The target is [ribosomal protein bS18]-alanine N-acetyltransferase from Halomonas.

Target sequence: MITELRDNDVSALEALEACALSGVSTALLREALEADTACVMGNWQENQLIGYALLARLPYDAELQAIGVRPEQRGQGVGDRLLKAVLAVAARWQSERVLLEVRESNAAAIRLYQGAGFQQDGFRRNYYPAADGGAGQESALLMSRSV

Starting minibinder sequence: MEEFRRRFEELKREVEAFEDVAFVRGEMTPEEAMEEFELLTEKFVRLVADIEEANPPDDEEAIQLVEEIKDYFRPFYMYFMSQYRKMIGVFPNK

Predicted complex (target, then binder):
Amino acid sequence: MITELRDNDVSALEALEACALSGVSTALLREALEADTACVMGNWQENQLIGYALLARLPYDAELQAIGVRPEQRGQGVGDRLLKAVLAVAARWQSERVLLEVRESNAAAIRLYQGAGFQQDGFRRNYYPAADGGAGQESALLMSRSV
Amino acid sequence: MEEFRRRFEELKREVEAFEDVAFVRGEMTPEEAMEEFELLTEKFVRLVADIEEANPPDDEEAIQLVEEIKDYFRPFYMYFMSQYRKMIGVFPNK
Repeated sequence: MITELRDNDVSALEALEACALSGVSTALLREALEADTACVMGNWQENQLIGYALLARLPYDAELQAIGVRPEQRGQGVGDRLLKAVLAVAARWQSERVLLEVRESNAAAIRLYQGAGFQQDGFRRNYYPAADGGAGQESALLMSRSV
Repeated sequence: MEEFRRRFEELKREVEAFEDVAFVRGEMTPEEAMEEFELLTEKFVRLVADIEEANPPDDEEAIQLVEEIKDYFRPFYMYFMSQYRKMIGVFPNK
């Protein structure tokens, strides 16, 4: 079941991010739950929060800032349902496009976004810390789609 | 329309100067960079609003200029946020 998360969901959201590791700090998640310019959508299964997505409202557009899924729930369509939910939010906001950035090596997320109609708009070299924990950095893809 | 295009060109120069100081030269704190970004964003929003207020909603030249401005702003937003997140160590969509 997909719902918009609220202030009293903060503990569940923080517990989820601790294992999903989407990269958003708990401070930013708390701020997003309170902000009129943000929306956090959550996927619940048997009273457990198994995934979330954070959408920020911009002038003209929206940005998908995070999507996190419990490791044991990955590959089961949770990301796709959350993505559809935040696209519906962007439509209600009358956003023109949804924008995002993603690690070049995150093939699963890139396939998810491409399957939902996102296309690559750009590229940032040496943006992320290396995914394998090494000393290097990793590039980001910039993607968007029309709403 | 010539006035609005001049304002757009000047705003692009302001963005370029800001990006140089903030990210090429590294002479701003994250807080200063965000503050300047918000001021520039307000200028983009004001420019679009002024064009739309001054022209009929079906004016093709006004529509095209507004689209050009938004097409410029989106990469600017994403570039700024990419650099800002790198400055503060917060990365979405891993």

Every structure and effect reported here comes from computational prediction, and none is measured.

## Mutant 1: positions 70, 77 and 94

Mutating lysine 70 to arginine, tyrosine 77 to arginine and lysine 94 to leucine in the binder is expected to lower affinity for the target sharply. In the starting binder's third helix, Lys70 forms a salt bridge with target Glu96, and Tyr77 lies against target Leu58 and hydrogen bonds to Glu63. The terminal Lys94 makes backbone hydrogen bonds to target Ser22 and Asn106. The mutant cannot be placed reliably on the target, so its contacts offer no explanation, and the starting design is retained.

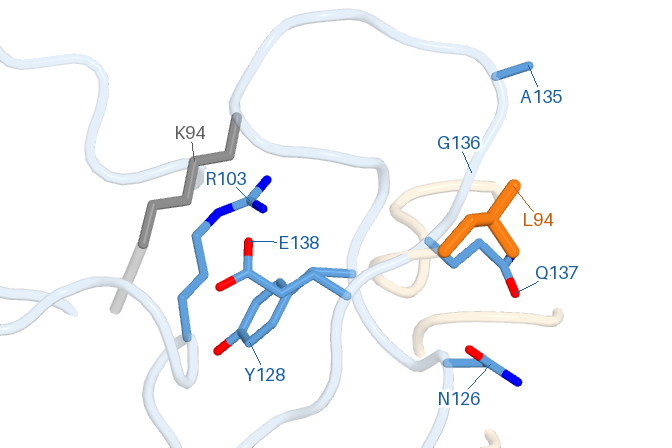
Lysine 94 to leucine, overlaid on the earlier pose near target Arg103, Asn126 and Tyr128, with the old side chain gray, the new one orange and target residues blue. Only one of the repeated predictions is pictured each time, with dashes for its possible hydrogen bonds; the description keeps to bonds found in a majority of the models.

## Mutant 2: positions 74 and 77

In silico, the mutant with arginine 74 to glutamine and tyrosine 77 to methionine declines in affinity relative to the starting design. On the third helix, Gln74 rests against target Arg97 and Leu99 but lacks the arginine's salt bridges to Asp61 and Glu96. Met77 still reaches target Leu58 but loses the hydrogen bond to Glu63. Both mutations remove partners for target carboxylates, a likely cause of the decline, and neither is kept.

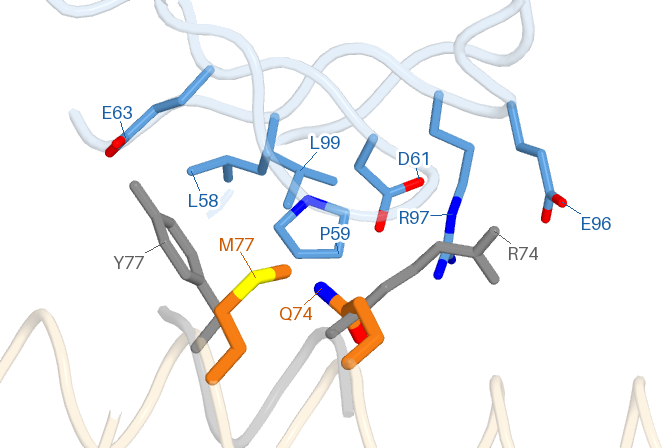
Arginine 74 to glutamine and tyrosine 77 to methionine, with target Leu58, Asp61, Glu63 and Glu96.

## Mutant 3: positions 74 and 91

With arginine 74 to valine and phenylalanine 91 to asparagine, the binder's predicted grip on the target is much looser than before. Val74 touches target Leu99 and cannot pair with Asp61 or Glu96. In the binder's C-terminal loop, Phe91 sits against target Tyr127, Tyr128 and Pro129, whereas Asn91 only grazes Gly23. The binder also shifts position. Lost charge pairing and lost ring packing may both contribute, and the mutant is discarded.

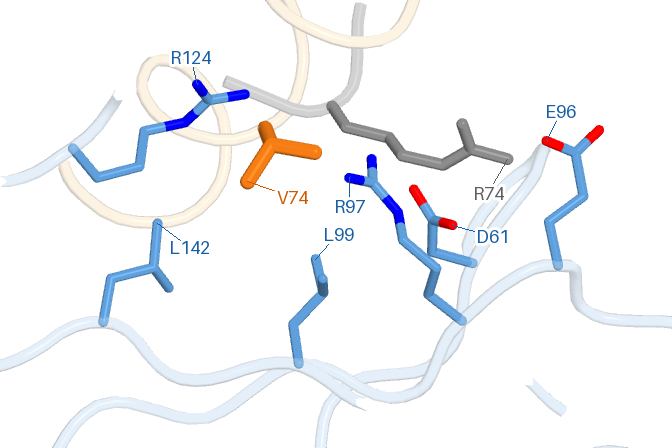
Arginine 74 to valine, with target Asp61, Glu96, Arg97 and Leu99.

## Mutant 4: positions 90 and 94

Mutating valine 90 to glutamate and lysine 94 to tyrosine is expected to raise affinity for the target. Both lie in the binder's C-terminal loop. Val90 only brushes target Gly23, while Glu90 hydrogen bonds to Ser25. Tyr94 preserves the backbone bonds to target Ser22 and Asn106 and adds packing against Ser22 and Arg103. Either addition could outweigh the loss of a backbone bond between binder Pro92 and target Tyr128. This becomes the best design so far.

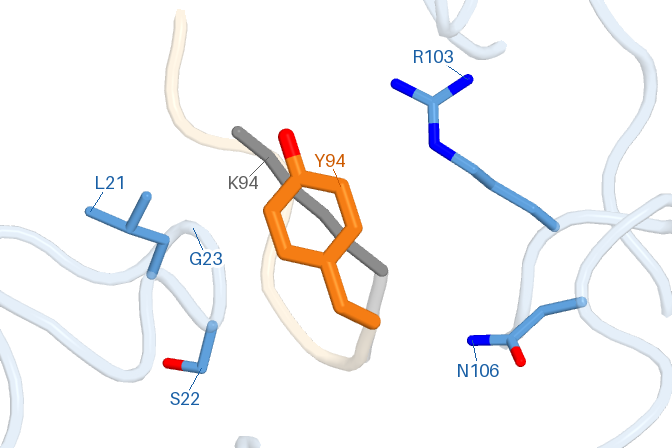
Lysine 94 to tyrosine, with target Ser22, Gly23, Arg103 and Asn106.

## Mutant 5: positions 73, 78 and 91

In silico, the mutant with phenylalanine 73 to leucine, methionine 78 to isoleucine and phenylalanine 91 to tryptophan is on par in affinity with the best design so far. On the third helix, residue 73 moves from target Pro59 to Tyr60, and residue 78 exchanges target Leu100 for Leu142 while staying against Leu99 and Glu101. Trp91 retains target Tyr128 and Pro129 but not Tyr127. Hydrophobic substitutes appear tolerable at these sites, but none is adopted.

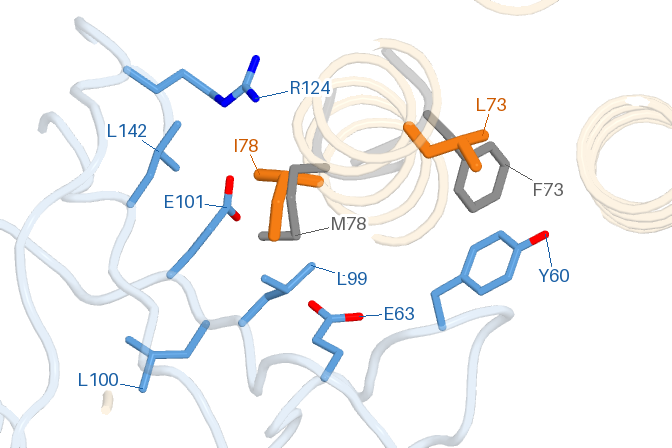
Methionine 78 to isoleucine and phenylalanine 73 to leucine, with target Tyr60, Leu99, Glu101 and Leu142.

## Mutant 6: positions 44 and 94

With phenylalanine 44 to valine and tyrosine 94 to lysine, the modelled grip is tighter than before. Residue 44, on the second helix, is in marginal contact with target Tyr60 either way. The restored Lys94 leaves target Ser22, Gly23 and Arg103 to lie along Leu64, Gln65 and Ala66, hydrogen bonding to the Glu101 backbone and keeping the Asn106 bond. Binder Glu90 also gains a bond to the target Ser25 backbone. The reseated tail may explain the gain, although a contribution from Val44 cannot be excluded. Both mutations are carried forward.

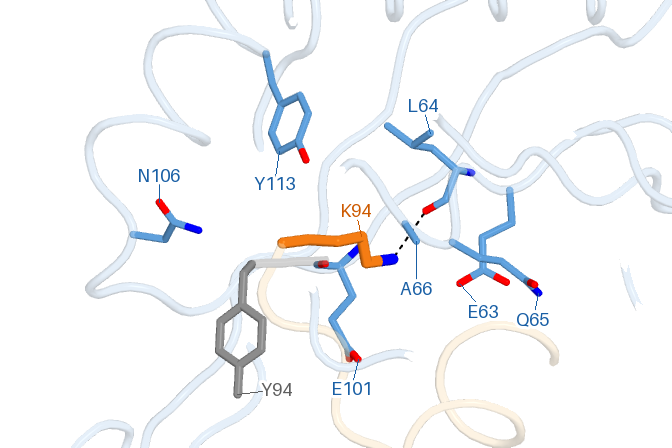
Tyrosine 94 to lysine, with target Leu64, Gln65, Ala66, Glu101 and Asn106.

## Mutant 7: positions 73, 82 and 83

Mutating phenylalanine 73 to tyrosine, serine 82 to leucine and glutamine 83 to glutamate, all in the third helix, is expected to raise affinity. Tyr73 settles on target Pro59, where the phenylalanine has no stable contact in the preceding design. Ser82 hydrogen bonds to target Glu101 and Tyr127; Leu82 instead packs among Glu101, Arg124, Tyr127 and Leu142, with a backbone bond to Tyr127. Glu83 loses the glutamine's faint contact with target Tyr127. Fuller packing at 82 is a plausible, though not isolated, source of the gain. This is now the best design so far.

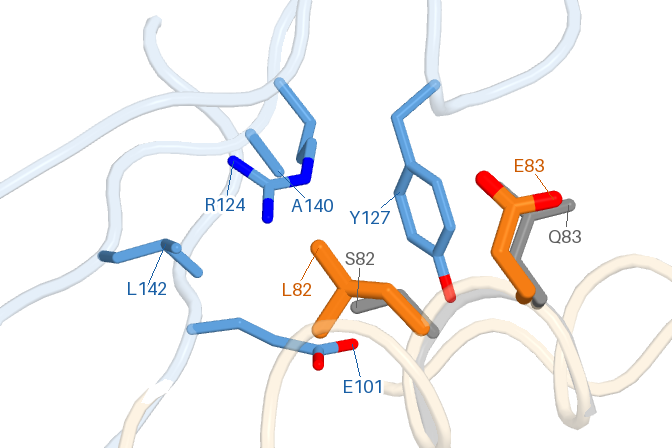
Serine 82 to leucine and glutamine 83 to glutamate, with target Glu101, Arg124, Tyr127 and Leu142.

## Mutant 8: positions 82 and 90

In silico, the mutant with leucine 82 to arginine and glutamate 90 to arginine falls far below the best design so far in affinity. Arg82 forms a salt bridge with target Glu101 but gives up the leucine's packing on Arg124, Tyr127 and Leu142. Residue 90 remains peripheral, near target Ser25, while binder Phe91 loses target Tyr127 and Tyr128. The new charge pair apparently cannot make up for the lost packing, and the mutant is set aside.

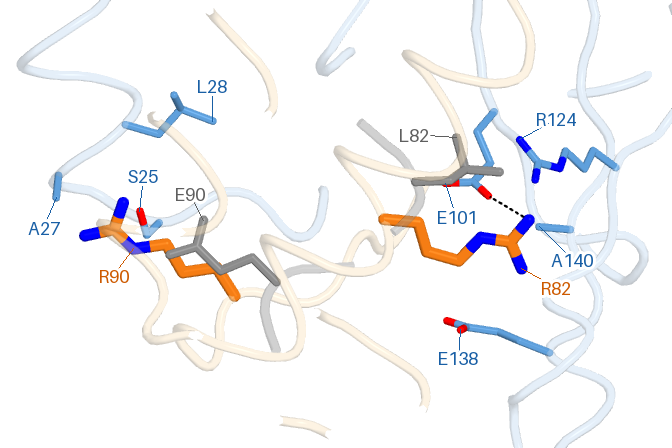
Leucine 82 to arginine and glutamate 90 to arginine, with target Ser25, Ala27, Glu101 and Arg124.

## Mutant 9: positions 44, 82 and 88

With valine 44 to phenylalanine, leucine 82 to serine and isoleucine 88 to threonine, the predicted grip is looser than before. Residue 44 still only skims target Tyr60, and residue 88, on the third helix, has no stable target contact in either form. Ser82 hydrogen bonds to target Glu101 and Arg124 but no longer packs against Glu101 or Leu142. This again suggests that the site prefers leucine's nonpolar bulk, though the other mutations may contribute. None is kept.

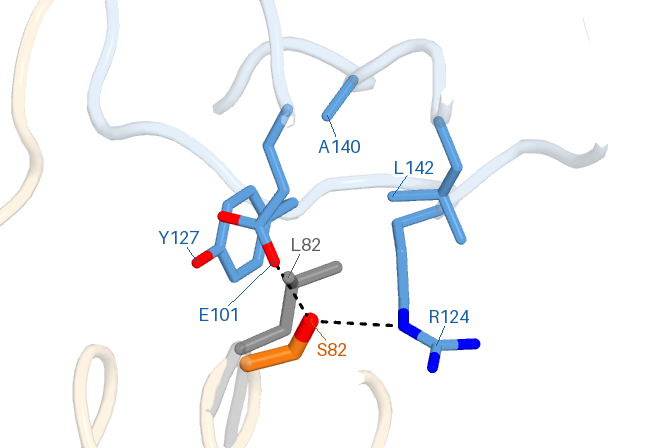
Leucine 82 to serine, with target Glu101, Arg124, Tyr127 and Leu142.

## Mutant 10: positions 82, 85 and 94

Mutating leucine 82 to tryptophan, arginine 85 to asparagine and lysine 94 to tryptophan is expected to lower affinity greatly. Despite its size, Trp82 keeps only target Arg124 and Tyr127. On the same helix, Asn85 replaces salt bridges to target Glu63 and Glu101 with a hydrogen bond to Tyr127. Trp94 rests on target Ser22 and loses the backbone bond to Asn106. Leaving the target's glutamates without the arginine is probably costly, but each mutation removes something, and the mutant is dropped.

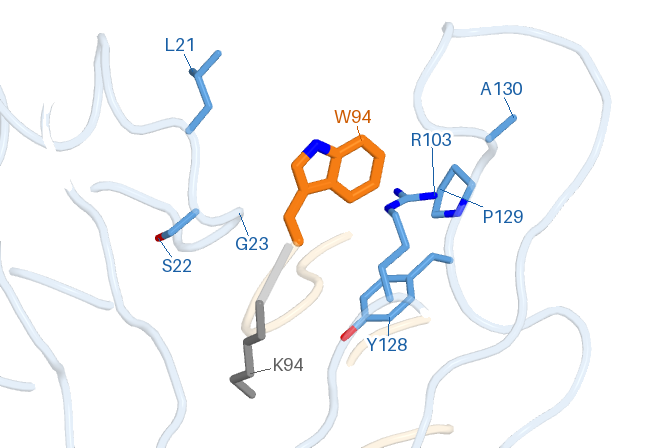
Lysine 94 to tryptophan, with the old binder overlaid on the new pose, near target Ser22, Gly23 and Arg103.

## Mutant 11: positions 79, 91 and 94

In silico, the mutant with tyrosine 79 to methionine, phenylalanine 91 to asparagine and lysine 94 to isoleucine has lower affinity than the best design so far. Met79, on the third helix, packs on target Arg124, which the tyrosine only grazes. Ile94 lies along target Leu64 to Ile67 but lacks the Asn106 bond. Asn91 again fails to replace the ring's packing on target Tyr127, Tyr128 and Pro129, a likely contributor to the decline. The mutations are not retained.

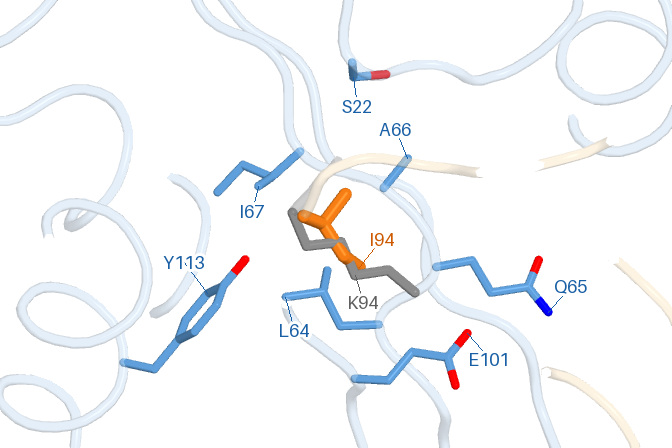
Lysine 94 to isoleucine, with target Leu64, Gln65, Ala66 and Ile67.

## Mutant 12: positions 4 and 79

With phenylalanine 4 to tyrosine and tyrosine 79 to histidine, the computed grip is about as tight as before. Residue 4, on the first helix, makes no steady contact with the target, and His79 brushes target Arg124 just as the tyrosine does. The interface is essentially unaltered, and the best design so far stands.

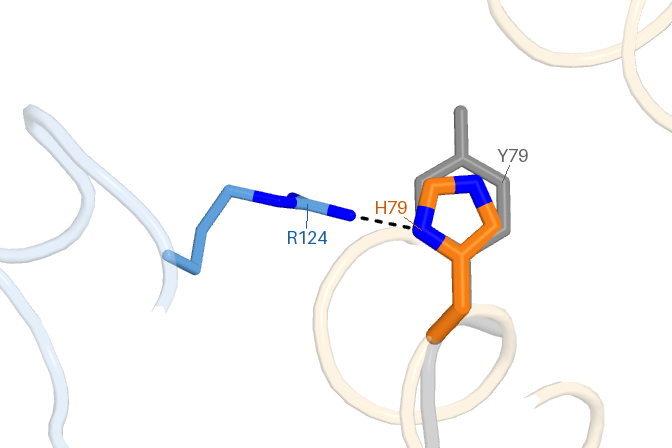
Tyrosine 79 to histidine, beside target Arg124.

## Mutant 13: positions 45 and 81

Mutating valine 45 to tryptophan and methionine 81 to phenylalanine is expected to lower affinity sharply. On the second helix, Trp45 contacts target Pro59 as valine does, and on the third, residue 81 stays in slight contact with target Tyr127. Binder Tyr73 loses target Pro59, perhaps through crowding by the larger rings, but the contacts do not account for so large a drop. Neither mutation is kept.

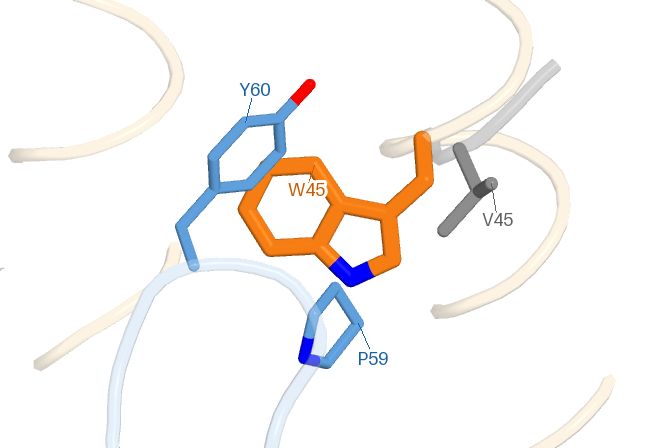
Valine 45 to tryptophan, with target Pro59 and Tyr60.

## Mutant 14: positions 44 and 45

In silico, the mutant with valine 44 to leucine and valine 45 to aspartate declines in affinity against the best design so far. Leu44, like valine, hardly reaches target Tyr60. Asp45 hydrogen bonds to that tyrosine but abandons the packing on target Pro59. A compact nonpolar residue probably suits the proline ring better than a carboxylate does, and both valines stay.

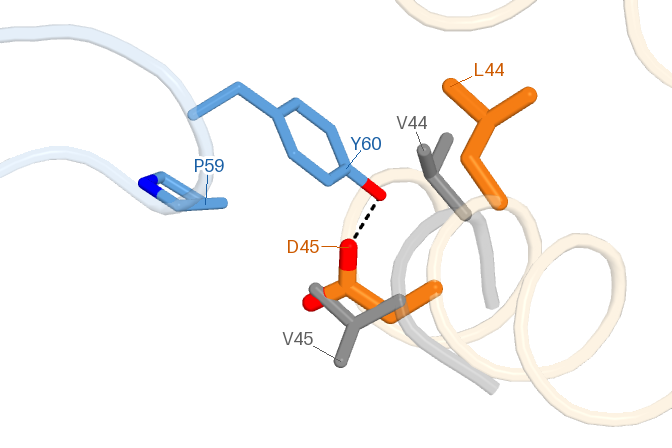
Valine 45 to aspartate and valine 44 to leucine, with target Pro59 and Tyr60.

## Mutant 15: positions 74 and 92

With arginine 74 to histidine and proline 92 to glutamate, the predicted grip is far looser than before. His74 keeps the packing on target Arg97 and Leu99 but forms no salt bridge to Asp61 or Glu96. In the tail, Pro92 lightly touches target residues including Ser22, Gln65 and Tyr128, whereas Glu92 only grazes Pro129. Binder Asn93 and Lys94 lose their backbone bonds to target Ser22 and Asn106, suggesting that the rigid proline helps position them. The mutant is discarded.

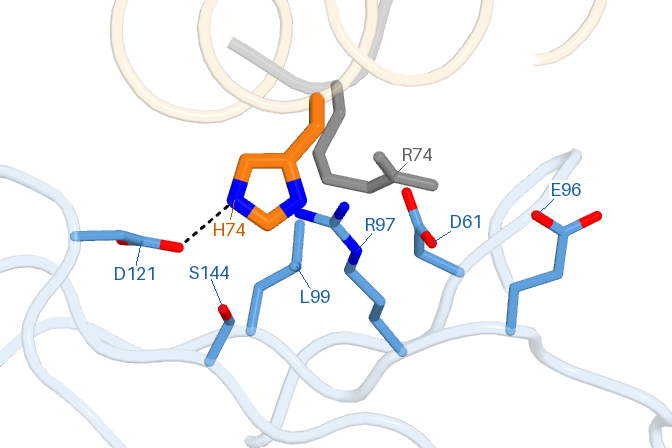
Arginine 74 to histidine, with target Asp61, Glu96, Arg97 and Leu99.

## Mutant 16: positions 77 and 91

Mutating tyrosine 77 to glutamate and phenylalanine 91 to aspartate is expected to lower affinity greatly. Glu77 still touches target Leu58, but loses the Glu63 hydrogen bond and brings negative charge close to Asp61. Asp91 only skirts target Tyr128 and Pro129, which the phenylalanine packs against. Charge repulsion and lost ring packing probably both contribute, and neither mutation is adopted.

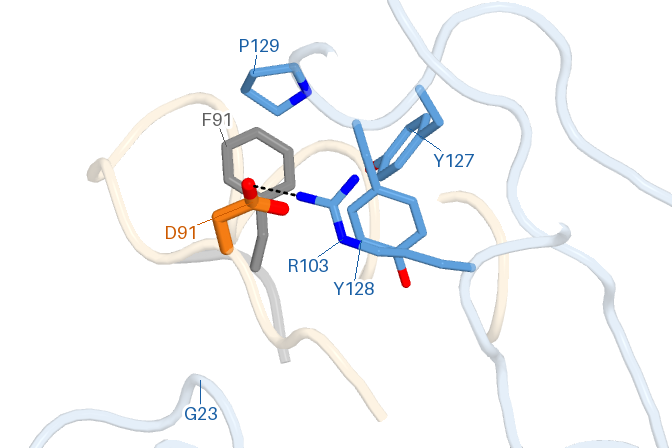
Phenylalanine 91 to aspartate, with target Tyr127, Tyr128 and Pro129.

## Mutant 17: positions 42 and 79

In silico, the mutant with glutamate 42 to alanine and tyrosine 79 to phenylalanine matches the best design so far in affinity. Residue 42, on the second helix, has no stable target contact before or after. Phe79 packs more closely on target Arg124 without evident benefit, so the tyrosine hydroxyl appears dispensable. Neither mutation is carried forward.

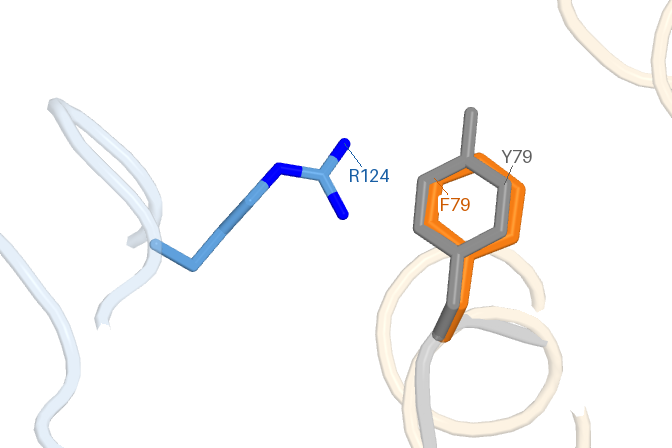
Tyrosine 79 to phenylalanine, beside target Arg124.

## Final design and target preferences

The best design overall is mutant 7, which carries Val44, Tyr73, Leu82, Glu83 and Glu90, with Lys94 restored. It is predicted to bind far better than the starting design, through a confidently modelled interface.

Final sequence: MEEFRRRFEELKREVEAFEDVAFVRGEMTPEEAMEEFELLTEKVVRLVADIEEANPPDDEEAIQLVEEIKDYYRPFYMYFMLEYRKMIGEFPNK

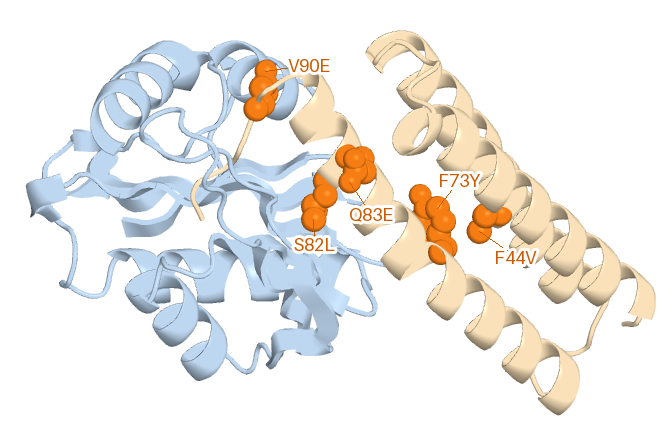
The final complex, with the target pale blue, the binder pale orange and the side chains that differ from the start as orange spheres.

Because the mutations come in groups, individual preferences are inferences. The predictions favor a third helix that answers the target's acidic residues: binder Lys70 and Arg74 at target Glu96, Arg74 also at Asp61, and binder Arg85 and Tyr77 at target Glu63, with Arg85 reaching Glu101 as well. Every mutant that replaces one of these binder residues fares worse.

Around these polar contacts, the predictions favor fitted nonpolar packing. Binder position 82 suits leucine, between target Tyr127 and Leu142, rather than serine, arginine or tryptophan. Position 78 accepts methionine or isoleucine against target Leu99, and position 91 calls for an aromatic ring against target Tyr128 and Pro129. Binder Val45, Val48 and Tyr73 cover target Pro59 and Tyr60, while Pro92 may help the tail keep its backbone bonds to target Ser22 and Asn106. Binder positions 4, 42 and 79 appear permissive.

The predictions disfavor an acid at binder position 77, a small polar residue at 91, a bulky or charged one at 45, and trading established packing for a new hydrogen bond or salt bridge.